# Sequence edits in a nanobody against a DUF4286 family protein

The starting design is a nanobody (VHH) whose placement on its target, a DUF4286 family protein from Pseudomonadota, cannot be predicted with confidence. Nothing here is measured in an assay: all structures and effects on binding come from a model.

Target sequence: MLIARWNIDVRFGQKNNFTSAYKKWSEEVGNKVGLSQDKLRVTTGSIGVNESRFECEYTVESLEQLQKMWEDMSTMEAHQQFGKDLEPIIVSGSNRWEVFRVVDF

Starting nanobody: EVQLVESGGGVVQPGGSLRLSCAASGFLIGFYNMYWYRQAAGIERELIAAISIGGSTKYVDSVKGRFTISRDNSENTMYLQMNSLRAEDTGLYYCARDPYPNDFIDNEDLYIWGQGTLVTVSS

In silico complex, binder last:
């Protein structure tokens, strides 16, 4: 069981533009690759984390499933356009994916 | 340690062909967008070809139809096949990787770079 987490810092005053762009991405890309809004956890900072930070995460069963999903996204023009729309509204270099292995007790 | 090592450069006549290799270590190339850049003397690096994690390719107009970017995930190596070479193709060729997996927003200031391989096209 793996958690894939996408991290981003949004520039001052751009949070509404970010959430609008992300909602469009979810409808045009996310739903087509199996990431309907009910399967995504999206958080922003509150205490101990800046409110500019967004984290979007979901669970995958394997690296193979993750790779397939990312490959499918990368072929979609709407995904590429989402990246271009974000360039002026995010902090440069803050956009990254991280992958975690779930530890069971 | 993350490393990119280019090879395959050399001297070739106009109209000739070369295949460059970019051997990667310390990461799996299938999770990253990868790039070829070139740098002529006294000019800043220019992007010439890109391959996404999904296998989509992009080229600048000056190399379209002549150059082909590809990768072999089992060999952890990216390639650049260069055909119909011209004098203006002379330069140092670099491979590059995005700073993070599945990075779909450009930030070449944070790329991981190889050291480059020299291509000379001389008549």
């Amino acid at each position: 069981m793996l958690i894939a987490r996408w991290n981003i810092d949004v520039r001052f005053g751009q949070k509404n533009n970010f959430t609008s762009a992300y909602k469009k991405w979810s409808e045009e890309v996310g739903n087509k690759v199996g990431l309907s809004q009910d399967k995504l956890r999206v958080t922003t900072g509150s205490i101990g984390v800046n409110e500019s930070r967004f984290e979007c995460e979901y669970t995958v069963e394997s690296l193979e499933q993750l790779q397939k999903m990312w490959e499918d996204m990368s072929t979609m023009e709407a995904h590429q356009q989402f990246g271009k729309d974000l360039e002026p509204i995010i902090v440069s270099g803050s956009n990254r994916w991280e992958v975690f292995r779930v530890v069971d007790f | 340690e993350v490393q990119l090592v280019e090879s395959g450069g050399g001297v070739v006549q106009p109209g000739g062909s070369l295949r460059l290799s970019c051997a990667a270590s310390g990461f799996l190339i299938g999770f990253y967008n990868m790039y070829w850049y070139r740098q002529a003397a006294g000019i800043e690096r220019e992007l010439i070809a890109a391959i996404s994690i999904g296998g989509s390719t992009k080229y600048v107009d000056s190399v379209k139809g002549r150059f082909t970017i590809s990768r072999d995930n089992s060999e952890n190596t990216m390639y650049l096949q260069m055909n119909s070479l011209r004098a203006e193709d002379t330069g140092l060729y670099y491979c590059a990787r995005d700073p993070y997996p599945n990075d779909f927003i450009d930030n070449e200031d944070l790329y991981i770079w190889g050291q480059g391989t020299l291509v000379t096209v001389s008549s």

Residues are numbered sequentially along each chain, not by an antibody scheme. Each mutant is made from, and compared with, the best nanobody so far, called the parent.

## 1. N102F and L110R

Together, the CDR3 edits N102F and L110R give a predicted loss of binding. One replaces a small amide with an aromatic ring, and the other puts a positive charge at a hydrophobic position. Neither parent nor mutant docks reliably, so contacts cannot explain the loss, and the starting design remains the parent.

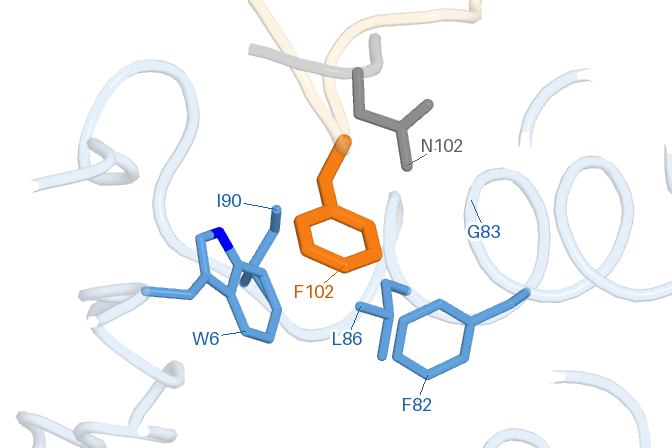
N102F, with the parent laid onto the mutant's pose, the old side chain in gray, the new one in orange and target W6, F82, G83, L86 and I90 in blue. Only one of the repeated predictions is pictured each time, with dashes for its possible hydrogen bonds; the text counts only contacts that most of the models share.

## 2. Y100Q

With Y100Q in CDR3, predicted affinity rises sharply. The parent has no dependable placement, whereas in the mutant Q100 rests against target N95 and R96 and hydrogen-bonds to the backbone of target W97. A slim, flexible amide probably meets the polar backbone of this strand more easily than a bulky ring can. This mutant becomes the parent.

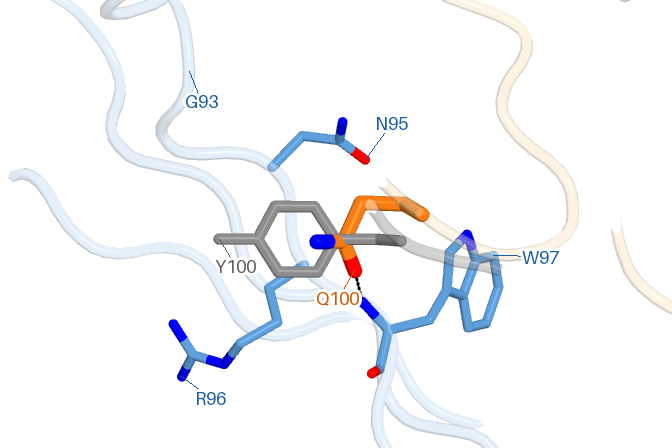
Y100Q beside target G93, N95, R96 and W97.

## 3. F31V

The CDR1 edit F31V is predicted to impair binding and is not kept. The parent's F31 lies across a target helix, touching its L63, L66, Q67 and W70. Valine reaches only the last two, which suggests that a hydrophobic side chain here must also be large enough to cover the leucines.

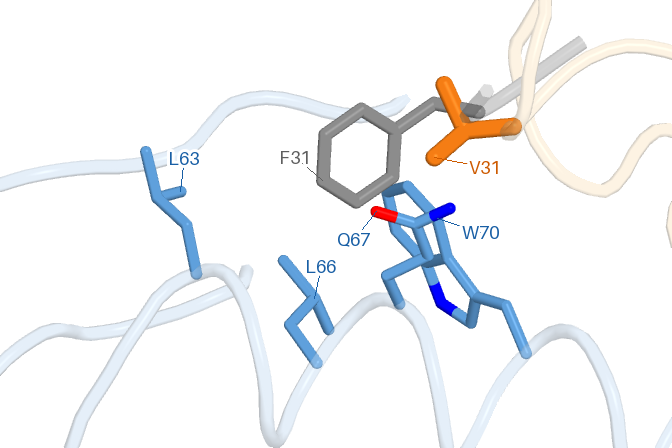
F31V with target L63, L66, Q67 and W70.

## 4. F31G

F31G brings a large predicted loss. Glycine removes the side chain that covers the target helix, and the mutant can no longer be placed reliably. The decline from phenylalanine through valine to glycine fits a need for nonpolar bulk, though added loop flexibility may contribute. The parent keeps F31.

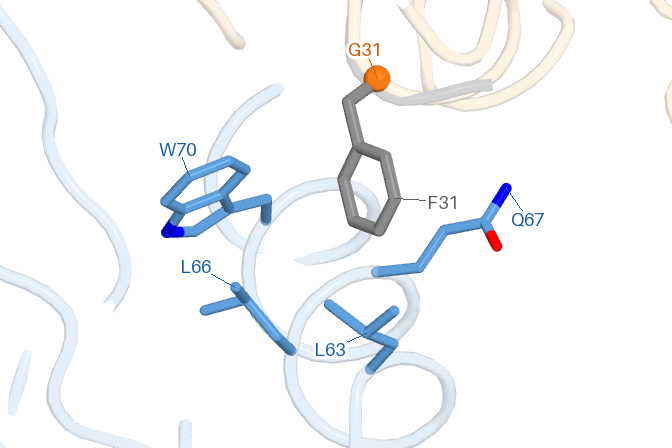
F31G laid onto the parent's pose, with target L63, L66, Q67 and W70.

## 5. P101I

Predicted affinity falls steeply with P101I in CDR3. The parent's proline touches target W70 and W97, and its backbone hydrogen-bonds to the latter. Isoleucine still meets both tryptophans but lacks that bond. Elsewhere, binder Q100 loses its bond to target W97, while binder F31 and I53 part from target L63 and S74, respectively. Such scattered losses suggest that proline, which is retained, shapes the loop and so helps seat the whole nanobody.

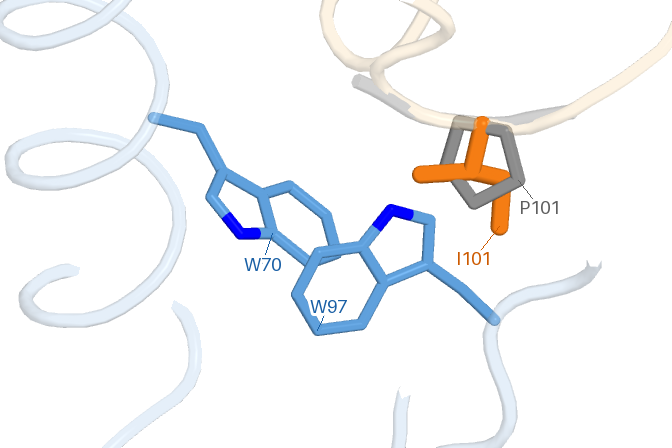
P101I next to target W70 and W97.

## 6. P101Q

P101Q is predicted to impair binding severely and is discarded. Where proline sits against two target tryptophans, glutamine leaves the complex without a convincing arrangement. Its side chain can form hydrogen bonds, but these apparently do not substitute for a ring that restrains the backbone.

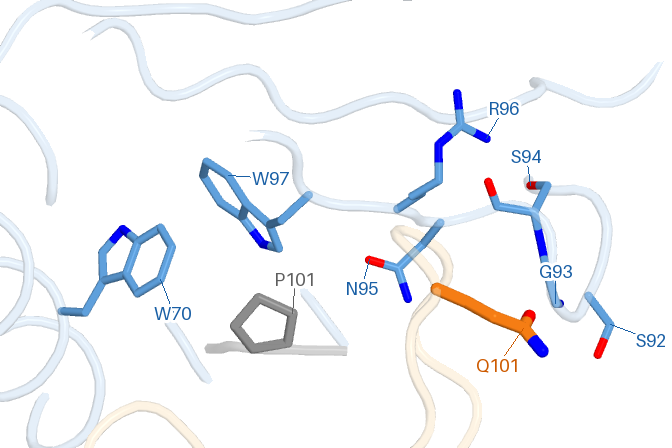
P101Q laid onto the parent's pose, with target W70 and S92 through W97.

## 7. I29F and Y111R

Pairing I29F in CDR1 with Y111R in CDR3 yields a predicted gain. Neither position touches the target consistently, before or after. Binder I105 gains a contact with target L86, while binder I53 leaves target S74 and binder P101 loses both its packing and its hydrogen bond with target W97. These mixed changes do not clearly explain the gain. An indirect effect on loop shape is possible, but neither edit can be credited alone. Both are carried forward in the new parent.

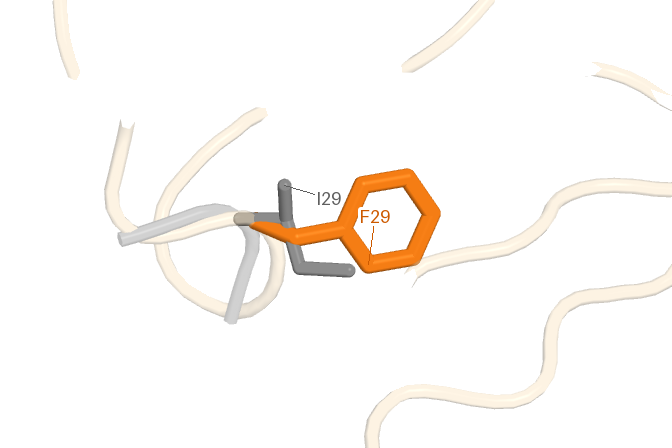
I29F, with no target residue near enough to be drawn.

## 8. N102M

N102M in CDR3 causes a large predicted loss and is dropped. Methionine keeps the asparagine's contact with target W70 and its backbone bond to target W97, and adds packing against target M73 and W97. However, binder F31 loses target L66. The longer side chain may make its extra contacts at the expense of the fit nearby.

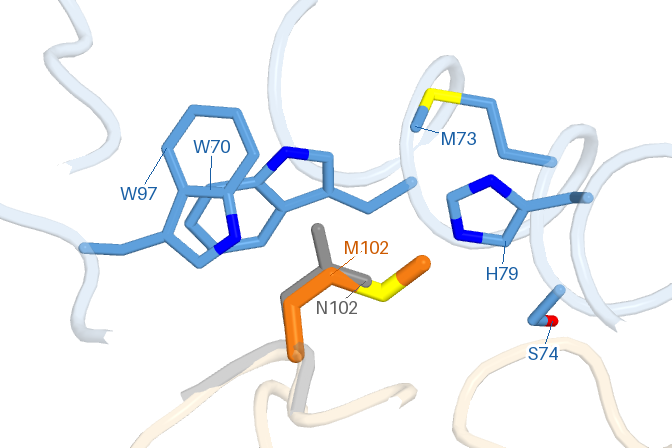
N102M among target W70, M73, S74, H79 and W97.

## 9. N102D

With N102D, predicted affinity falls far below the parent's. Aspartate still touches target W70, but a hydrogen bond to target H79 replaces the backbone bond to target W97. Binder F31 and I105 also lose target L66 and L86, respectively. Since aspartate is about the size of asparagine, the likely cost is placing a charge in largely aromatic surroundings. The parent retains N102.

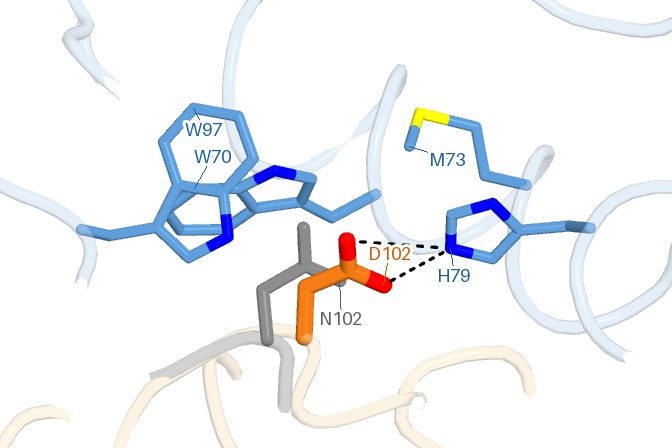
N102D with target W70, M73, H79 and W97.

## 10. Q100F

Q100F results in a predicted loss. In the current parent, glutamine hydrogen-bonds to the backbone of target N95, R96 and W97. Phenylalanine still leans on target R96, but its ring can make none of these bonds. New contacts from binder N102, I105 and L110 to target W97, W6 and G93, respectively, appear not to compensate, and glutamine stays.

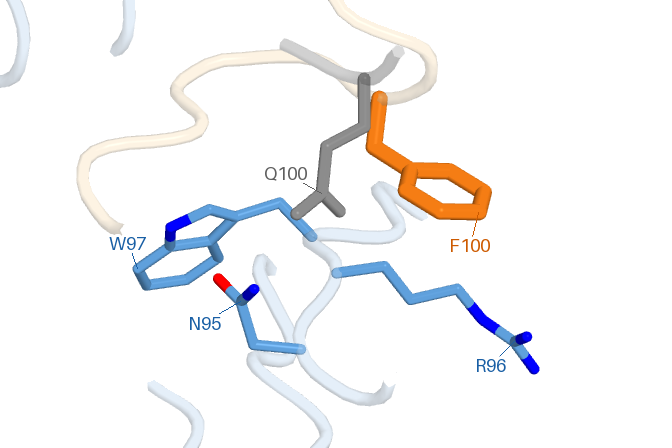
Q100F alongside target N95, R96 and W97.

## 11. K58N and D103Y

The combination of K58N in CDR2 and D103Y in CDR3 is predicted to impair binding. Binder position 58 gives up a glancing contact with target Q80, while the new tyrosine lies against target N95, which aspartate only brushes. Binder N102 gains packing with target W97, but binder Q100 loses its bond to that residue's backbone and binder F31 loses target L66. Those losses may outweigh the added packing, though the two edits cannot be separated. Neither is kept.

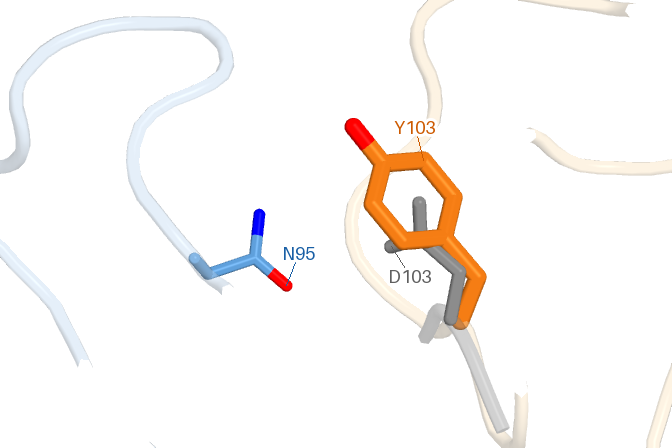
D103Y beside target N95.

## 12. Q100Y and N102F

A large predicted loss follows when Q100Y and N102F are made together. Both parent residues hydrogen-bond to the target strand at W97, whereas the mutant finds no reliable position. Two aromatic rings plausibly crowd a region suited to small amides. Tyrosine at binder position 100 already fares much worse than glutamine in mutant 2, so the share due to N102F is unclear. The parent is unchanged.

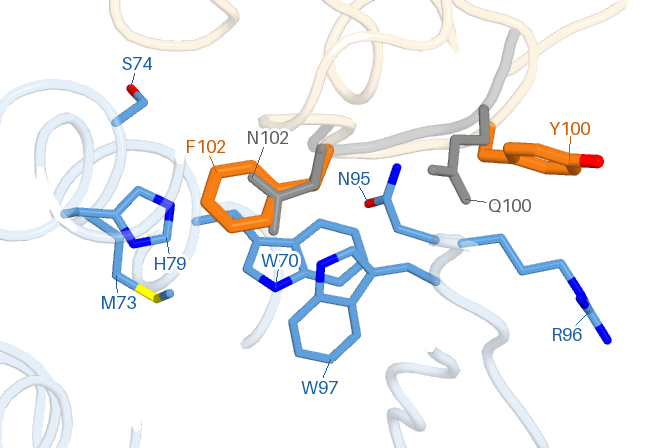
Q100Y and N102F with target W70, M73, S74, H79, N95, R96 and W97.

## 13. P101K

Predicted affinity drops sharply with P101K, which is set aside. Proline touches only target W70 in this parent, yet with lysine the docking becomes uncertain. A long, charged side chain may suit this aromatic surface poorly, but the similar outcomes with isoleucine and glutamine point to the missing proline ring.

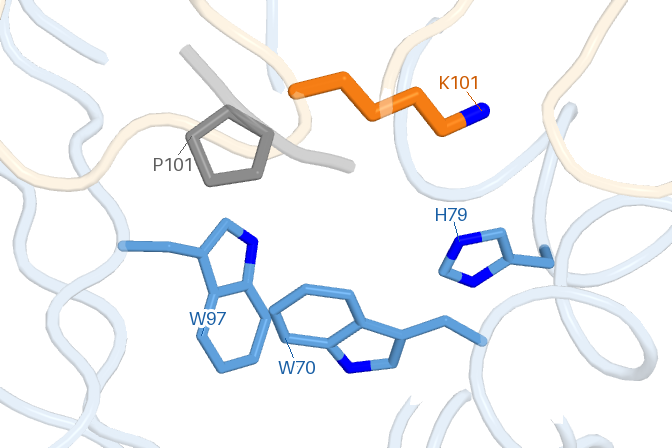
P101K laid onto the parent's pose, with target W70, H79 and W97.

## 14. D106P

D106P in CDR3 leaves predicted binding essentially unchanged. The parent's aspartate lies near target E87, another negative charge, and proline replaces that pairing with a packing contact. Binder I105 also picks up target W6 and E87, and binder N102 packs against target W97. These changes look favorable, so the contacts do not explain the neutral result. The edit is not adopted.

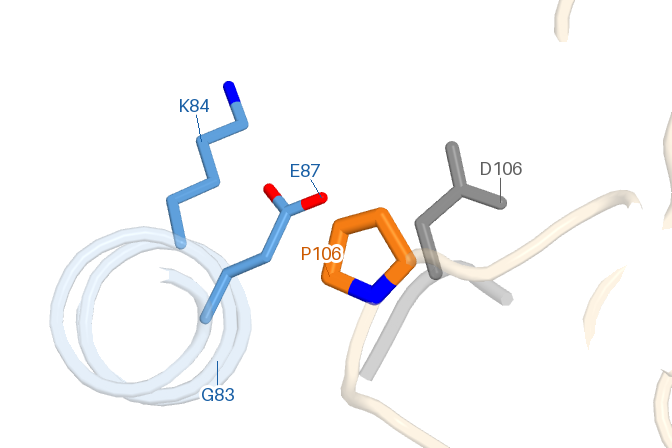
D106P near target G83, K84 and E87.

## 15. P101S

P101S is predicted to weaken binding greatly. The parent's proline contacts target W70, but the serine mutant has no trustworthy placement. Because serine is small, crowding is an unlikely common cause of the losses at this position. Backbone restraint better accounts for them all, and proline stays.

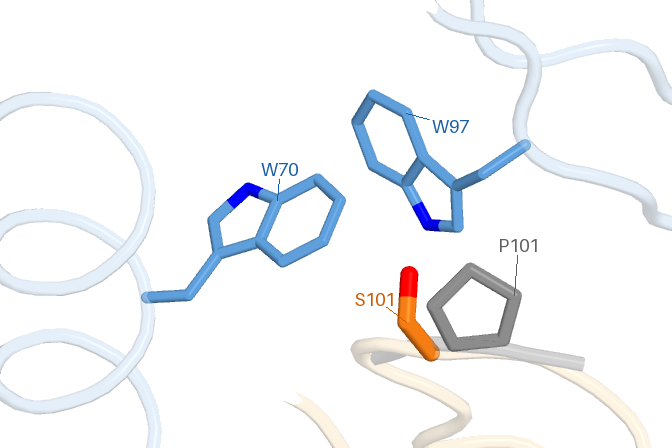
P101S with target W70 and W97.

## 16. S52N

The CDR2 edit S52N is predicted to improve binding and is kept. Serine hydrogen-bonds to target S74, and asparagine bonds to the backbone of that same residue. The longer amide may reach the main chain with better geometry, gaining a partner less mobile than a side chain.

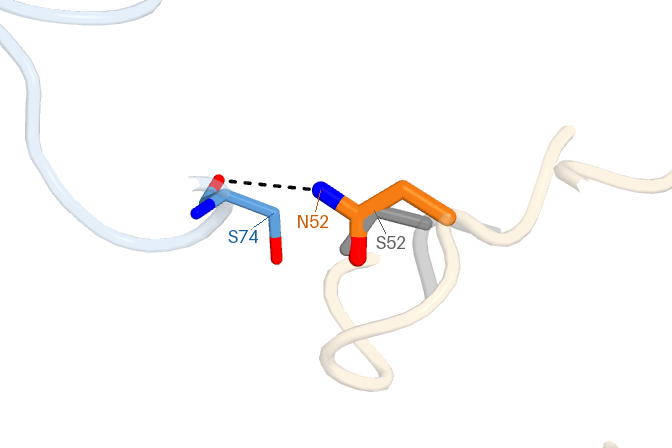
S52N beside target S74.

## The best design and what the target favors

The best design carries I29F, S52N, Y100Q and Y111R, and shows a large predicted gain over the start.

Its sequence is: EVQLVESGGGVVQPGGSLRLSCAASGFLFGFYNMYWYRQAAGIERELIAAINIGGSTKYVDSVKGRFTISRDNSENTMYLQMNSLRAEDTGLYYCARDPQPNDFIDNEDLRIWGQGTLVTVSS

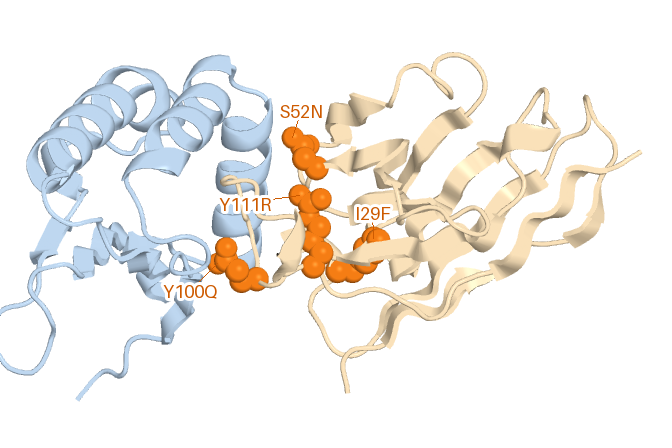
The whole final complex, with the target in pale blue, the binder in pale orange and the side chains that differ from the start as orange spheres.

The modelled interface, which is only moderately confident, combines hydrophobic packing with hydrogen bonds to the target's backbone. On the target helix bearing L63, L66, Q67 and W70, the predictions favor a large nonpolar side chain at binder position 31, with phenylalanine ahead of valine and glycine. Nearby, binder I53 covers target W70 and E71, while binder N52 and the backbone of binder G54 bond to target S74. Asparagine is preferred to serine at position 52.

In CDR3, the predictions favor two neutral amides flanking a proline. Binder Q100 bonds to the backbone of target N95 and W97, binder P101 probably holds the loop in shape, and binder N102 touches target W70 while its backbone bonds to target W97. Further along, binder D103 bonds to target N95, binder F104 sits among target W6, H79, F82 and G83, and binder I105 meets target L86, I90 and N95. These last two sites appear to suit hydrophobic side chains, although no mutant tests them.

The predictions argue against shrinking binder F31, placing an aromatic ring at position 100, replacing P101, or putting a longer hydrophobic or an acidic side chain at position 102. They favor preserving the helix packing and strand hydrogen bonds over adding contacts that disturb them.